User: The target is a cupin domain-containing protein from Pseudomonadota: MPIVQLSQAQQQTLSAPQDVGLPLSSPPSRIATHDAEPDAGVETGVWECTPGRWRRQIKNAEFCHFIQGRCRFIADSGEVFHIQAGDALYFPAHSEGIWEVDETVRKTYCLLP

The starting design is a 94-residue minibinder: NRRRFKRELKRIQAEMFRELAKIPASDAKKNKKVLIRYTRILIRVYKRFGLAPKALRELKRLLKRAKKAKDDDVDEVLRGVLRVNQVEIEALEA

Computed backbone of the complex, before any changes:
């Protein structure tokens, strides 16, 4: 399994933006991604999301570090995580909640088995 | 009639978002129920005003898809209904 590097992640070119699956605002938030090693089976990369509210199930455990923007994650428990550039989060598998994105966010992430 | 149509579409969309916010993303059964309920409501409003016949036909097609949707397909159909309605709201604001 190779070492994977995300060089200059804040400047990483991403995919074409796609509408989020379960929007709660209009126009919907859009996400764009870069998969660092798509053929190696390594699930690490860069993710970006534009302003809006939307429902998200985080199926795999995930560690991520936000490098740009401002948002909140409102867990189903009601707990609110206020997030800005510099903040990192660990999401257990099957975490559910609502993203509220105020300023386009960018994060690096690693999905855990 | 255009202003009232727009107002009704916005009201229904906001109500739909409030109901969806109460439901976990993983609960396909509840999401499907909300999808079907609000698509039917939208169809009735689109019929009543008669101002968007093409969108009405698409909503009817999406209702059929919603009734047959597998759990994994619910999100796609939901996104389709919301997009049809949003396009019409934007057209009415122009």
């Amino acid at each position: 399994m190779p070492i994977v590097q995300l060089s200059q992640a804040q400047q990483q070119t991403l995919s074409a933006p796609q509408d989020v699956g379960l929007p709660l605002s209009s126009p919907p938030s859009r996400i764009a991604t870069h998969d660092a090693e798509p053929d190696a089976g390594v699930e690490t990369g860069v993710w970006e999301c534009t302003p809006g509210r939307w429902r998200r199930q985080i199926k795999n455990a995930e560690f991520c570090h936000f490098i740009q923007g401002r948002c909140r994650f409102i867990a189903d428990s009601g707990e609110v995580f206020h997030i800005q550039a510099g903040d990192a989060l660990y999401f257990p598998a099957h975490s559910e909640g609502i993203w509220e994105v105020d300023e386009t966010v960018r994060k690096t992430y690693c999905l855990l088995p | 009639n255009r202003r009232r149509f727009k107002r009704e579409l916005k009201r229904i969309q906001a109500e739909m978002f409030r109901e969806l916010a109460k439901i976990p993303a993983s609960d396909a059964k509840k999401n499907k129920k909300v999808l079907i309920r609000y698509t039917r409501i939208l169809i009735r409003v689109y019929k009543r005003f008669g101002l968007a016949p093409k969108a009405l036909r698409e909503l009817k097609r999406l209702l059929k898809r919603a009734k047959k949707a597998k759990d994994d397909d619910v999100d796609e159909v939901l996104r389709g209904v919301l997009r049809v309605n949003q396009v019409e709201i934007e057209a009415l604001e122009a």

How does it sit?

Advisor: Binder helices 1 and 4 meet the target loop from Asp19 to Ser26, while the binder loop after helix 1 hydrogen-bonds to the target's strand residues Arg55 and Glu96. All structures and binding effects here are computed predictions, not experimental results.

User: The first round changes binder Ala21 to His and Asn31 to Asp. Ala21, in helix 1, rests against target Leu24, and Asn31, in helix 2, hydrogen-bonds to target Arg55. What happens?

Advisor: The variant is predicted to bind much worse, with no reliable pose. Histidine may crowd the interface, but either substitution could be responsible.

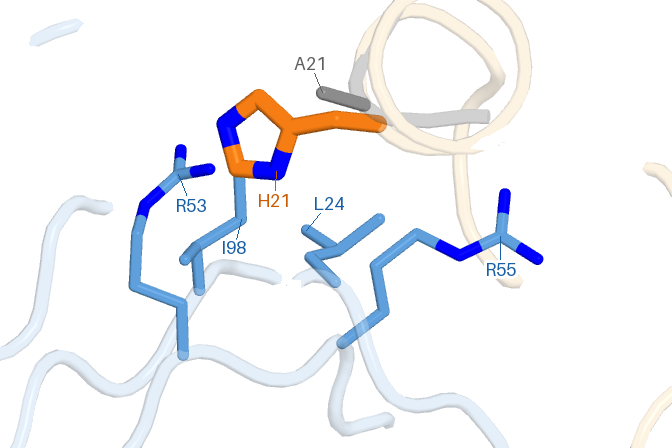
Ala21 to His, overlaid on the earlier pose near target Leu24 and Arg55, with the old side chain gray, the new orange and target residues blue. Throughout, dashed lines are the polar contacts of just the one model drawn; only those that persist from model to model count as bonds in the text.

User: What about Phe17 to Met with Ala21 to Ile? Both touch target Leu24, with Phe17, also in helix 1, spanning target Pro23 through Ser26.

Advisor: Predicted affinity decreases sharply, and placement becomes uncertain. Losing the flat ring or adding branched bulk could spoil the fit.

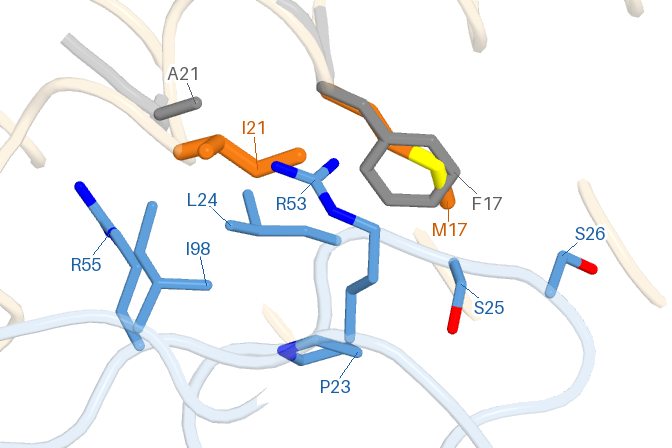
Phe17 to Met and Ala21 to Ile, overlaid on the earlier pose by target Pro23 through Ser26.

User: And Ile23 to Lys? This binder loop residue hydrogen-bonds to target Arg55 through its backbone.

Advisor: It is predicted to bind worse, without a dependable pose. Lysine can offer the same backbone bond, so its positive charge near the arginine may be the problem.

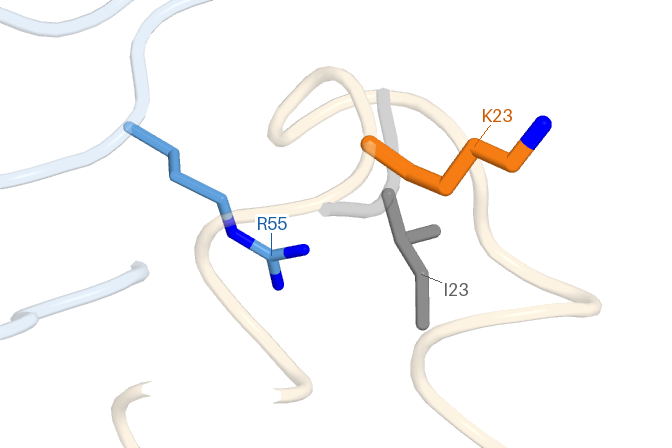
Ile23 to Lys, overlaid on the earlier pose beside target Arg55.

User: Gln13 to Arg with Ala21 to Pro? In helix 1, Gln13 grazes target Ser26 and Ala21 meets target Leu24.

Advisor: The pair is predicted to be very damaging, and no clear arrangement emerges. Proline may distort the helix, though its effect isn't isolated.

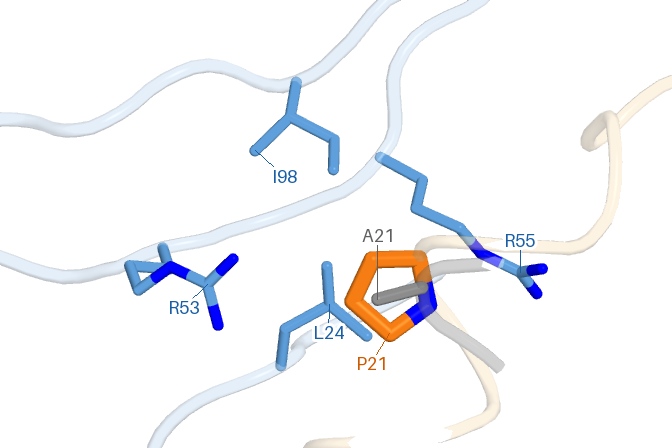
Ala21 to Pro, overlaid on the earlier pose near target Leu24 and Arg55.

User: Phe17 to Tyr with Arg83 to Glu? Phe17 lines the target loop, and Arg83, in helix 4, forms a salt bridge with target Asp19.

Advisor: Predicted affinity decreases greatly, leaving the pose unresolved. Glutamate might repel the aspartate, or the added hydroxyl might fit poorly.

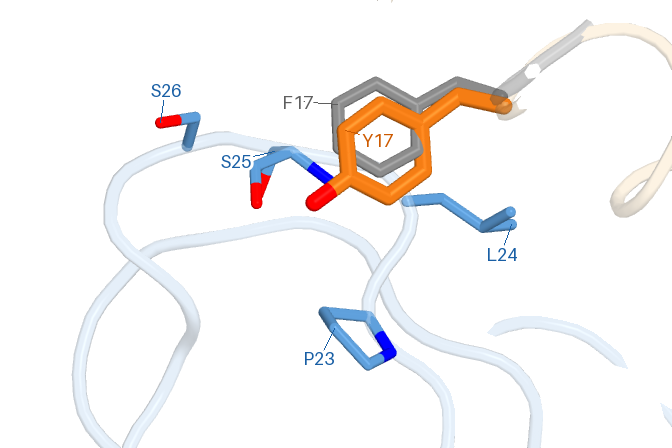
Phe17 to Tyr, overlaid on the earlier pose along target Pro23 through Ser26.

User: What about Gln13 to Trp alone, at that light contact with target Ser26?

Advisor: It is predicted to bind far worse and cannot be placed reliably. This marginal contact may leave no room for a bulky ring.

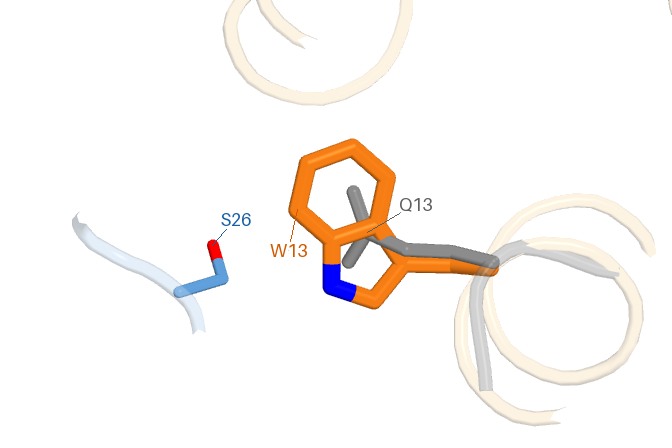
Gln13 to Trp, overlaid on the earlier pose beside target Ser26.

User: Leu82 to Ile with Arg83 to Glu? These helix 4 residues contact target Pro23 and Asp19, respectively.

Advisor: Together they are predicted to be highly damaging, with no convincing pose. Charge repulsion is again plausible, as is poorer packing by isoleucine.

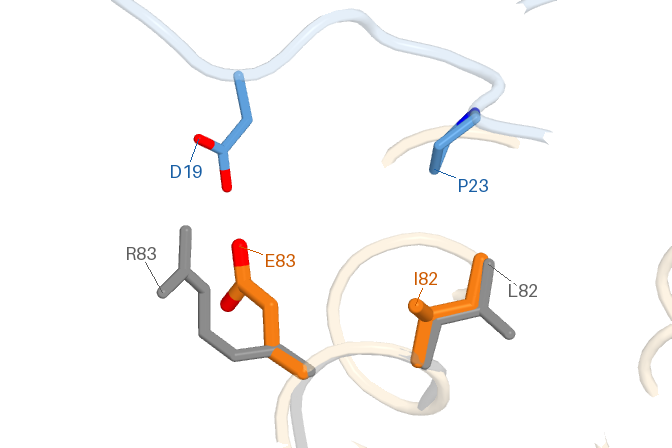
Leu82 to Ile and Arg83 to Glu, overlaid on the earlier pose near target Asp19 and Pro23.

User: Asn31 to Thr with Asp75 to Glu? Asn31 bonds to target Arg55, while Asp75, in helix 4, brushes target Gly21 and Leu22.

Advisor: Predicted affinity increases greatly, and this becomes the working design. Glu75 packs against target Gly21 and Leu22, and binder Arg79 against target Asp19. Thr31 loses the hydrogen bond and only skims target Leu22. Glutamate's longer reach may help, but neither substitution is tested alone.

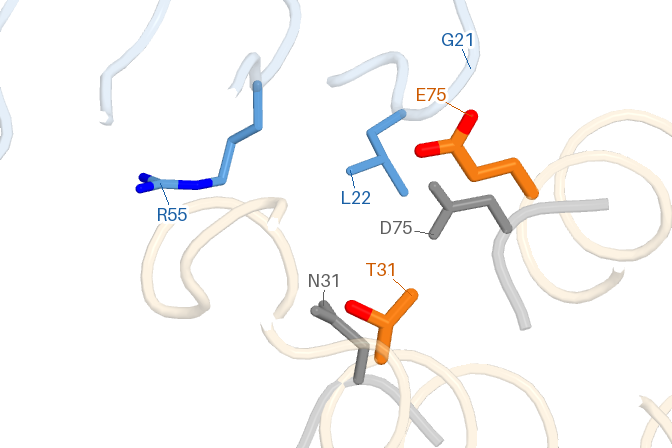
Asp75 to Glu and Asn31 to Thr, with target Gly21, Leu22 and Arg55.

User: Gln13 to Glu with Leu20 to Phe? Both make faint contacts from helix 1, Gln13 with target Ser26 and Leu20 with target Pro23, Leu24 and Arg55.

Advisor: The pair is predicted to be advantageous and joins the working design. Both new residues still touch only lightly, and binder Leu78 loosens from target Leu22, so the contacts don't explain the gain.

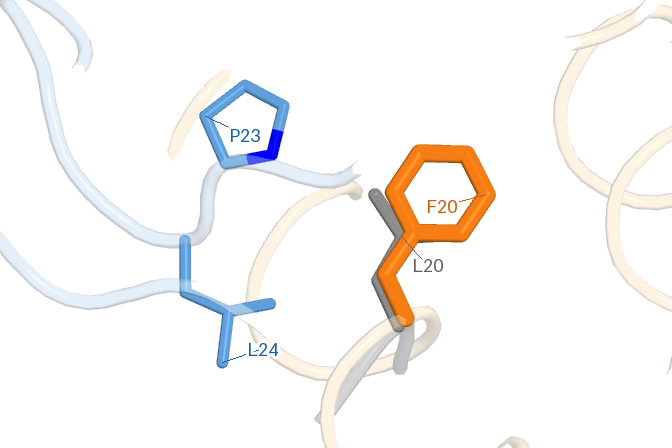
Leu20 to Phe beside target Pro23 and Leu24.

User: Binder Ser26 to Asn with Glu75 to Tyr? This loop serine hydrogen-bonds to target Glu96 through backbone and side chain, and Glu75 lies against target Gly21 and Leu22.

Advisor: The variant is predicted to bind much worse. The pose shifts, Asn26 has no stable contact, Tyr75 meets target Arg53, and binder Leu82 leaves target Pro23. Either substitution may remove an anchor.

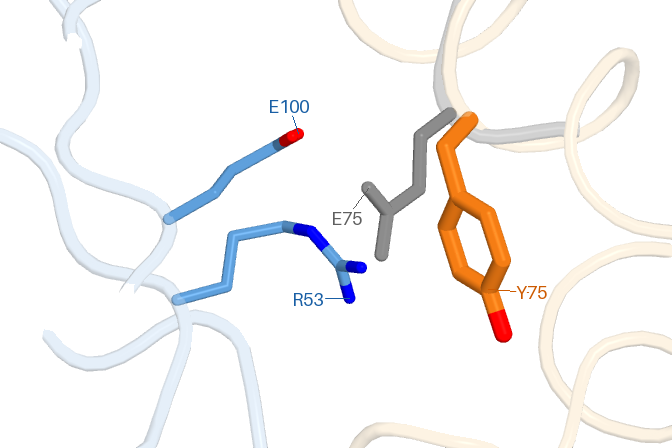
Glu75 to Tyr near target Arg53 and Glu100, with the old binder overlaid on the new pose.

User: Phe17 to Asn with Pro24 to Ala? Phe17 covers target Pro23 through Ser26, and Pro24, in the binder loop, grazes target Arg55 and Glu96.

Advisor: Predicted affinity decreases steeply, with no trustworthy pose. Lost aromatic packing or a floppier binder loop could account for it.

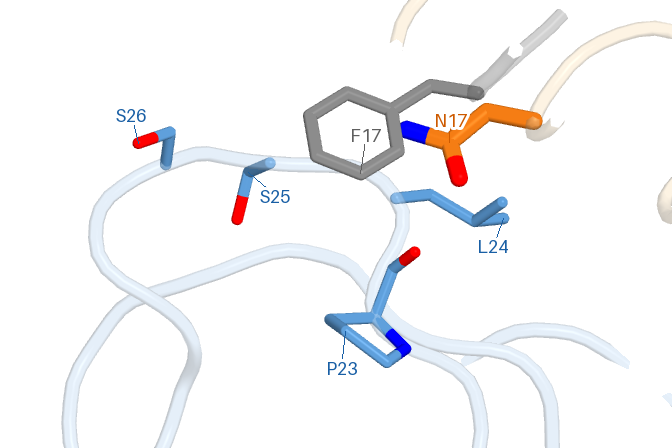
Phe17 to Asn beside target Pro23 through Ser26.

User: Phe17 to Glu at that same patch, with Tyr38 to Phe? Tyr38, in helix 2, has no lasting target contact.

Advisor: This is predicted to be severely damaging, and placement is again uncertain. Putting a charge where the ring packs seems costly, though the other substitution may contribute.

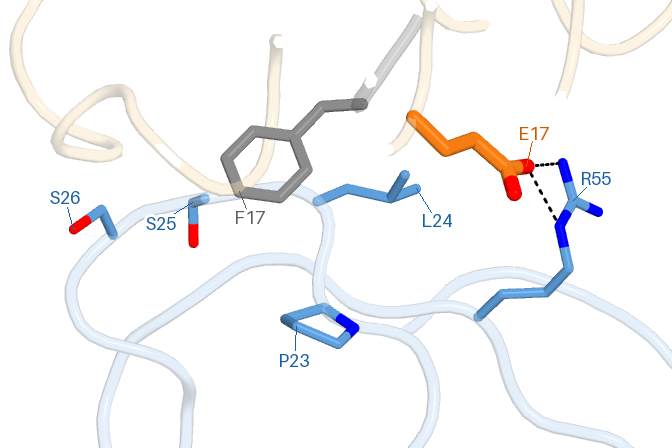
Phe17 to Glu with target Pro23 through Ser26 and Arg55.

User: Ala25 to Asp? This binder loop alanine nestles against target Arg55, Arg56 and Gln57, its backbone bonding to target Glu96.

Advisor: It is predicted to bind far worse. Asp25 gains contact with target Leu22 and a hydrogen bond to target Gln57's backbone, but stops packing against Arg55. Confining a negative charge near target Glu96 probably costs more than the new bond returns.

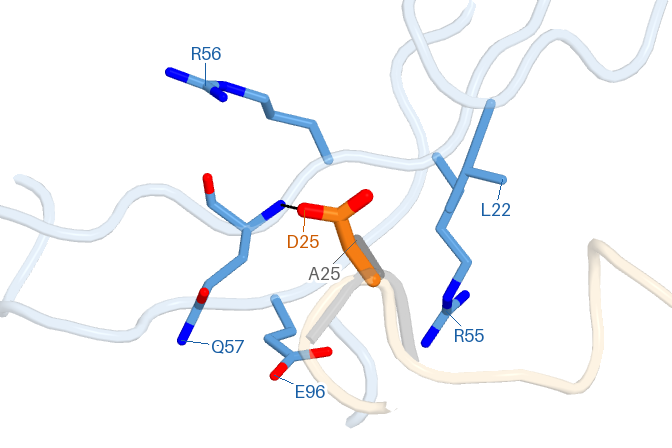
Ala25 to Asp among target Leu22, Arg55, Gln57 and Glu96.

User: Leu78 to Tyr? From helix 4, this leucine now only brushes target Gly21 and Leu22.

Advisor: Predicted affinity increases, and the working design takes the substitution. Tyr78 packs against target Leu22 and Pro23 and hydrogen-bonds to the Pro23 backbone. Binder Arg79 moves from target Asp19 to Gly21 and Pro23, bonding to the Gly21 backbone. A ring tipped with a hydroxyl apparently suits this mix of nonpolar side chains and exposed backbone.

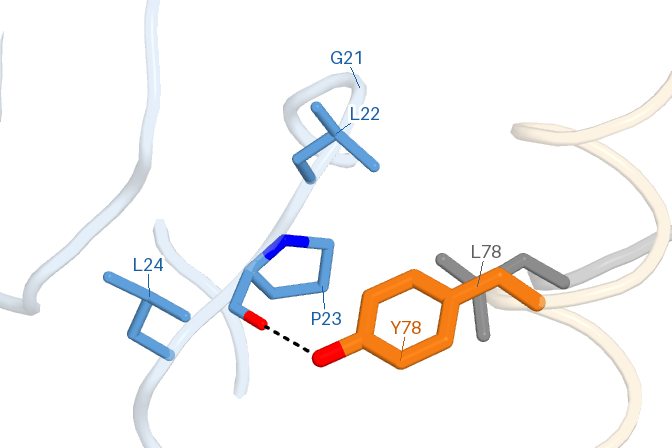
Leu78 to Tyr beside target Gly21 through Leu24.

User: Phe17 to Tyr with Tyr78 to Gly? Phe17 now covers target Pro23 through Ser25, and Tyr78 holds target Leu22 and Pro23.

Advisor: The pair is predicted to be very damaging. Tyr17 keeps the packing and bonds to target Ser25's backbone, but Gly78 scarcely reaches target Leu22, and binder Gln86 loses its bond to target Ser26. Glycine likely leaves a gap and may weaken the helix.

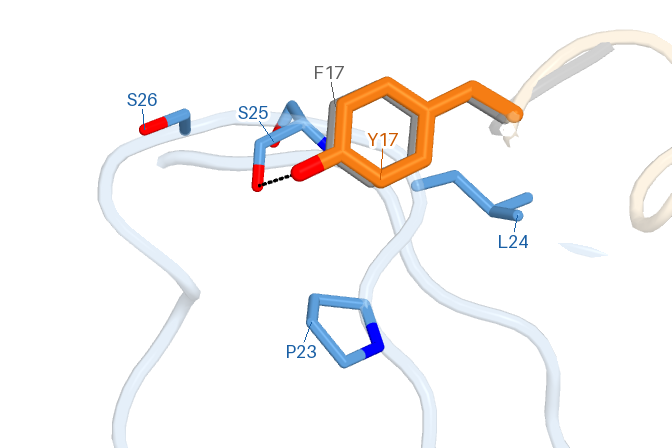
Phe17 to Tyr along target Pro23 through Ser26.

User: What about returning Phe20 to Leu? The ring lightly touches target Leu24 and Arg55.

Advisor: It is predicted to be tolerated, with essentially no change, and the working design keeps Phe20. Leucine makes the same faint contacts, suggesting that the earlier paired gain need not depend on the ring.

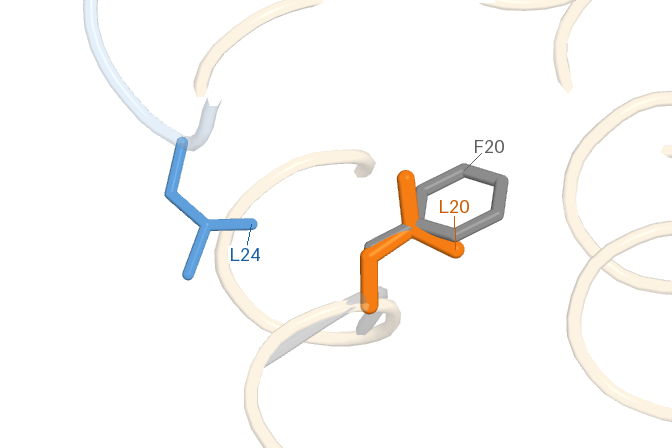
Phe20 to Leu beside target Leu24.

User: Phe17 to Tyr with Tyr78 to Leu? Between them, the existing rings cover target Leu22 through Ser25.

Advisor: The variant is predicted to bind worse. Tyr17 hydrogen-bonds to target Ser26, but Leu78 packs only against target Leu22, and binder Arg79 swings back to target Asp19. Losing the hold on target Pro23 probably matters, consistent with the earlier gain from Tyr78 alone.

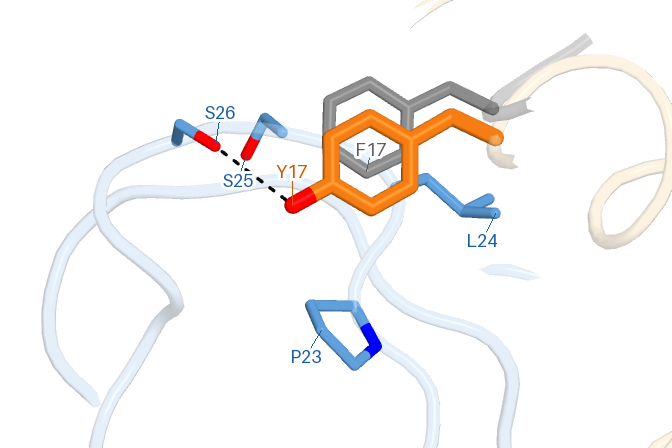
Phe17 to Tyr near target Pro23 through Ser26.

User: And Arg83 to Phe, at the salt bridge with target Asp19?

Advisor: Predicted affinity is about unchanged, and Arg83 stays. Phe83 makes no persistent contact, so the bridge appears dispensable, perhaps because water competes for its charges.

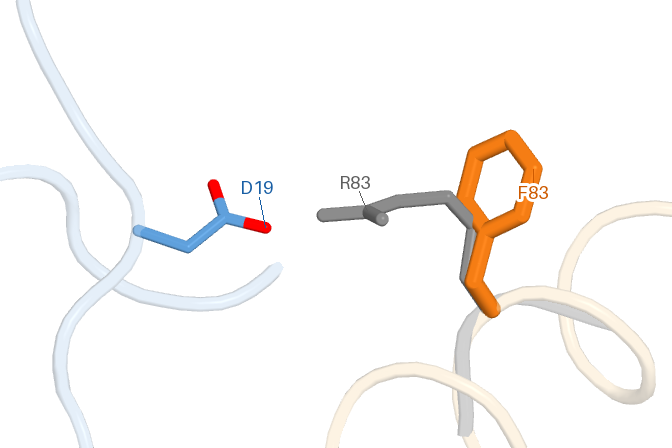
Arg83 to Phe near target Asp19.

User: Which design is best overall, and what does this target want?

Advisor: The best carries Gln13 to Glu, Leu20 to Phe, Asn31 to Thr, Asp75 to Glu and Leu78 to Tyr. It has a confidently modelled interface and is predicted to bind far better than the start: NRRRFKRELKRIEAEMFREFAKIPASDAKKTKKVLIRYTRILIRVYKRFGLAPKALRELKRLLKRAKKAKDDDVEEVYRGVLRVNQVEIEALEA

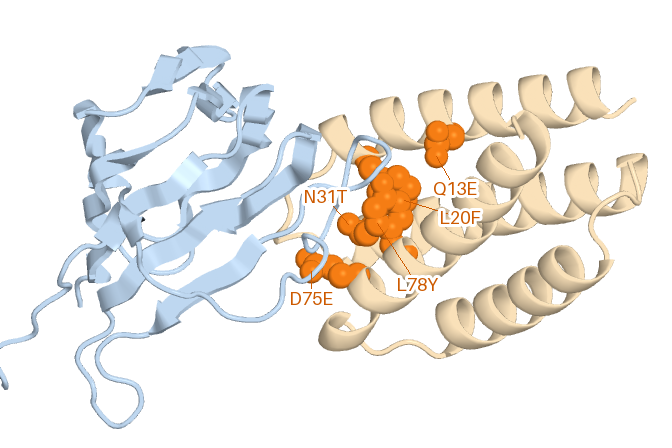
The final complex, with the target pale blue, the binder pale orange and side chains that differ from the start as orange spheres.

The predictions favor close packing along the target loop, reinforced by hydrogen bonds to its backbone. On the binder, that means aromatic Phe17, the ring and hydroxyl of Tyr78, long Glu75 and Arg79, and nonpolar Leu82, with polar Glu13 and Gln86 bonding to target Ser26. Tyr78 is the one gain isolated to a single substitution.

Near target Arg55 and Glu96, they favor backbone hydrogen bonds from binder Ala21, Ile23, Ala25 and Ser26, with small side chains at 21 and 25 and serine's hydroxyl at 26. Binder position 20 accepts leucine or phenylalanine, and 83 arginine or phenylalanine.

They disfavor tryptophan at binder position 13, lysine at 23 and aspartate at 25. Replacing binder Phe17, Ala21 or Ser26, or placing glutamate at 83, also looks risky, though that evidence comes only from paired substitutions.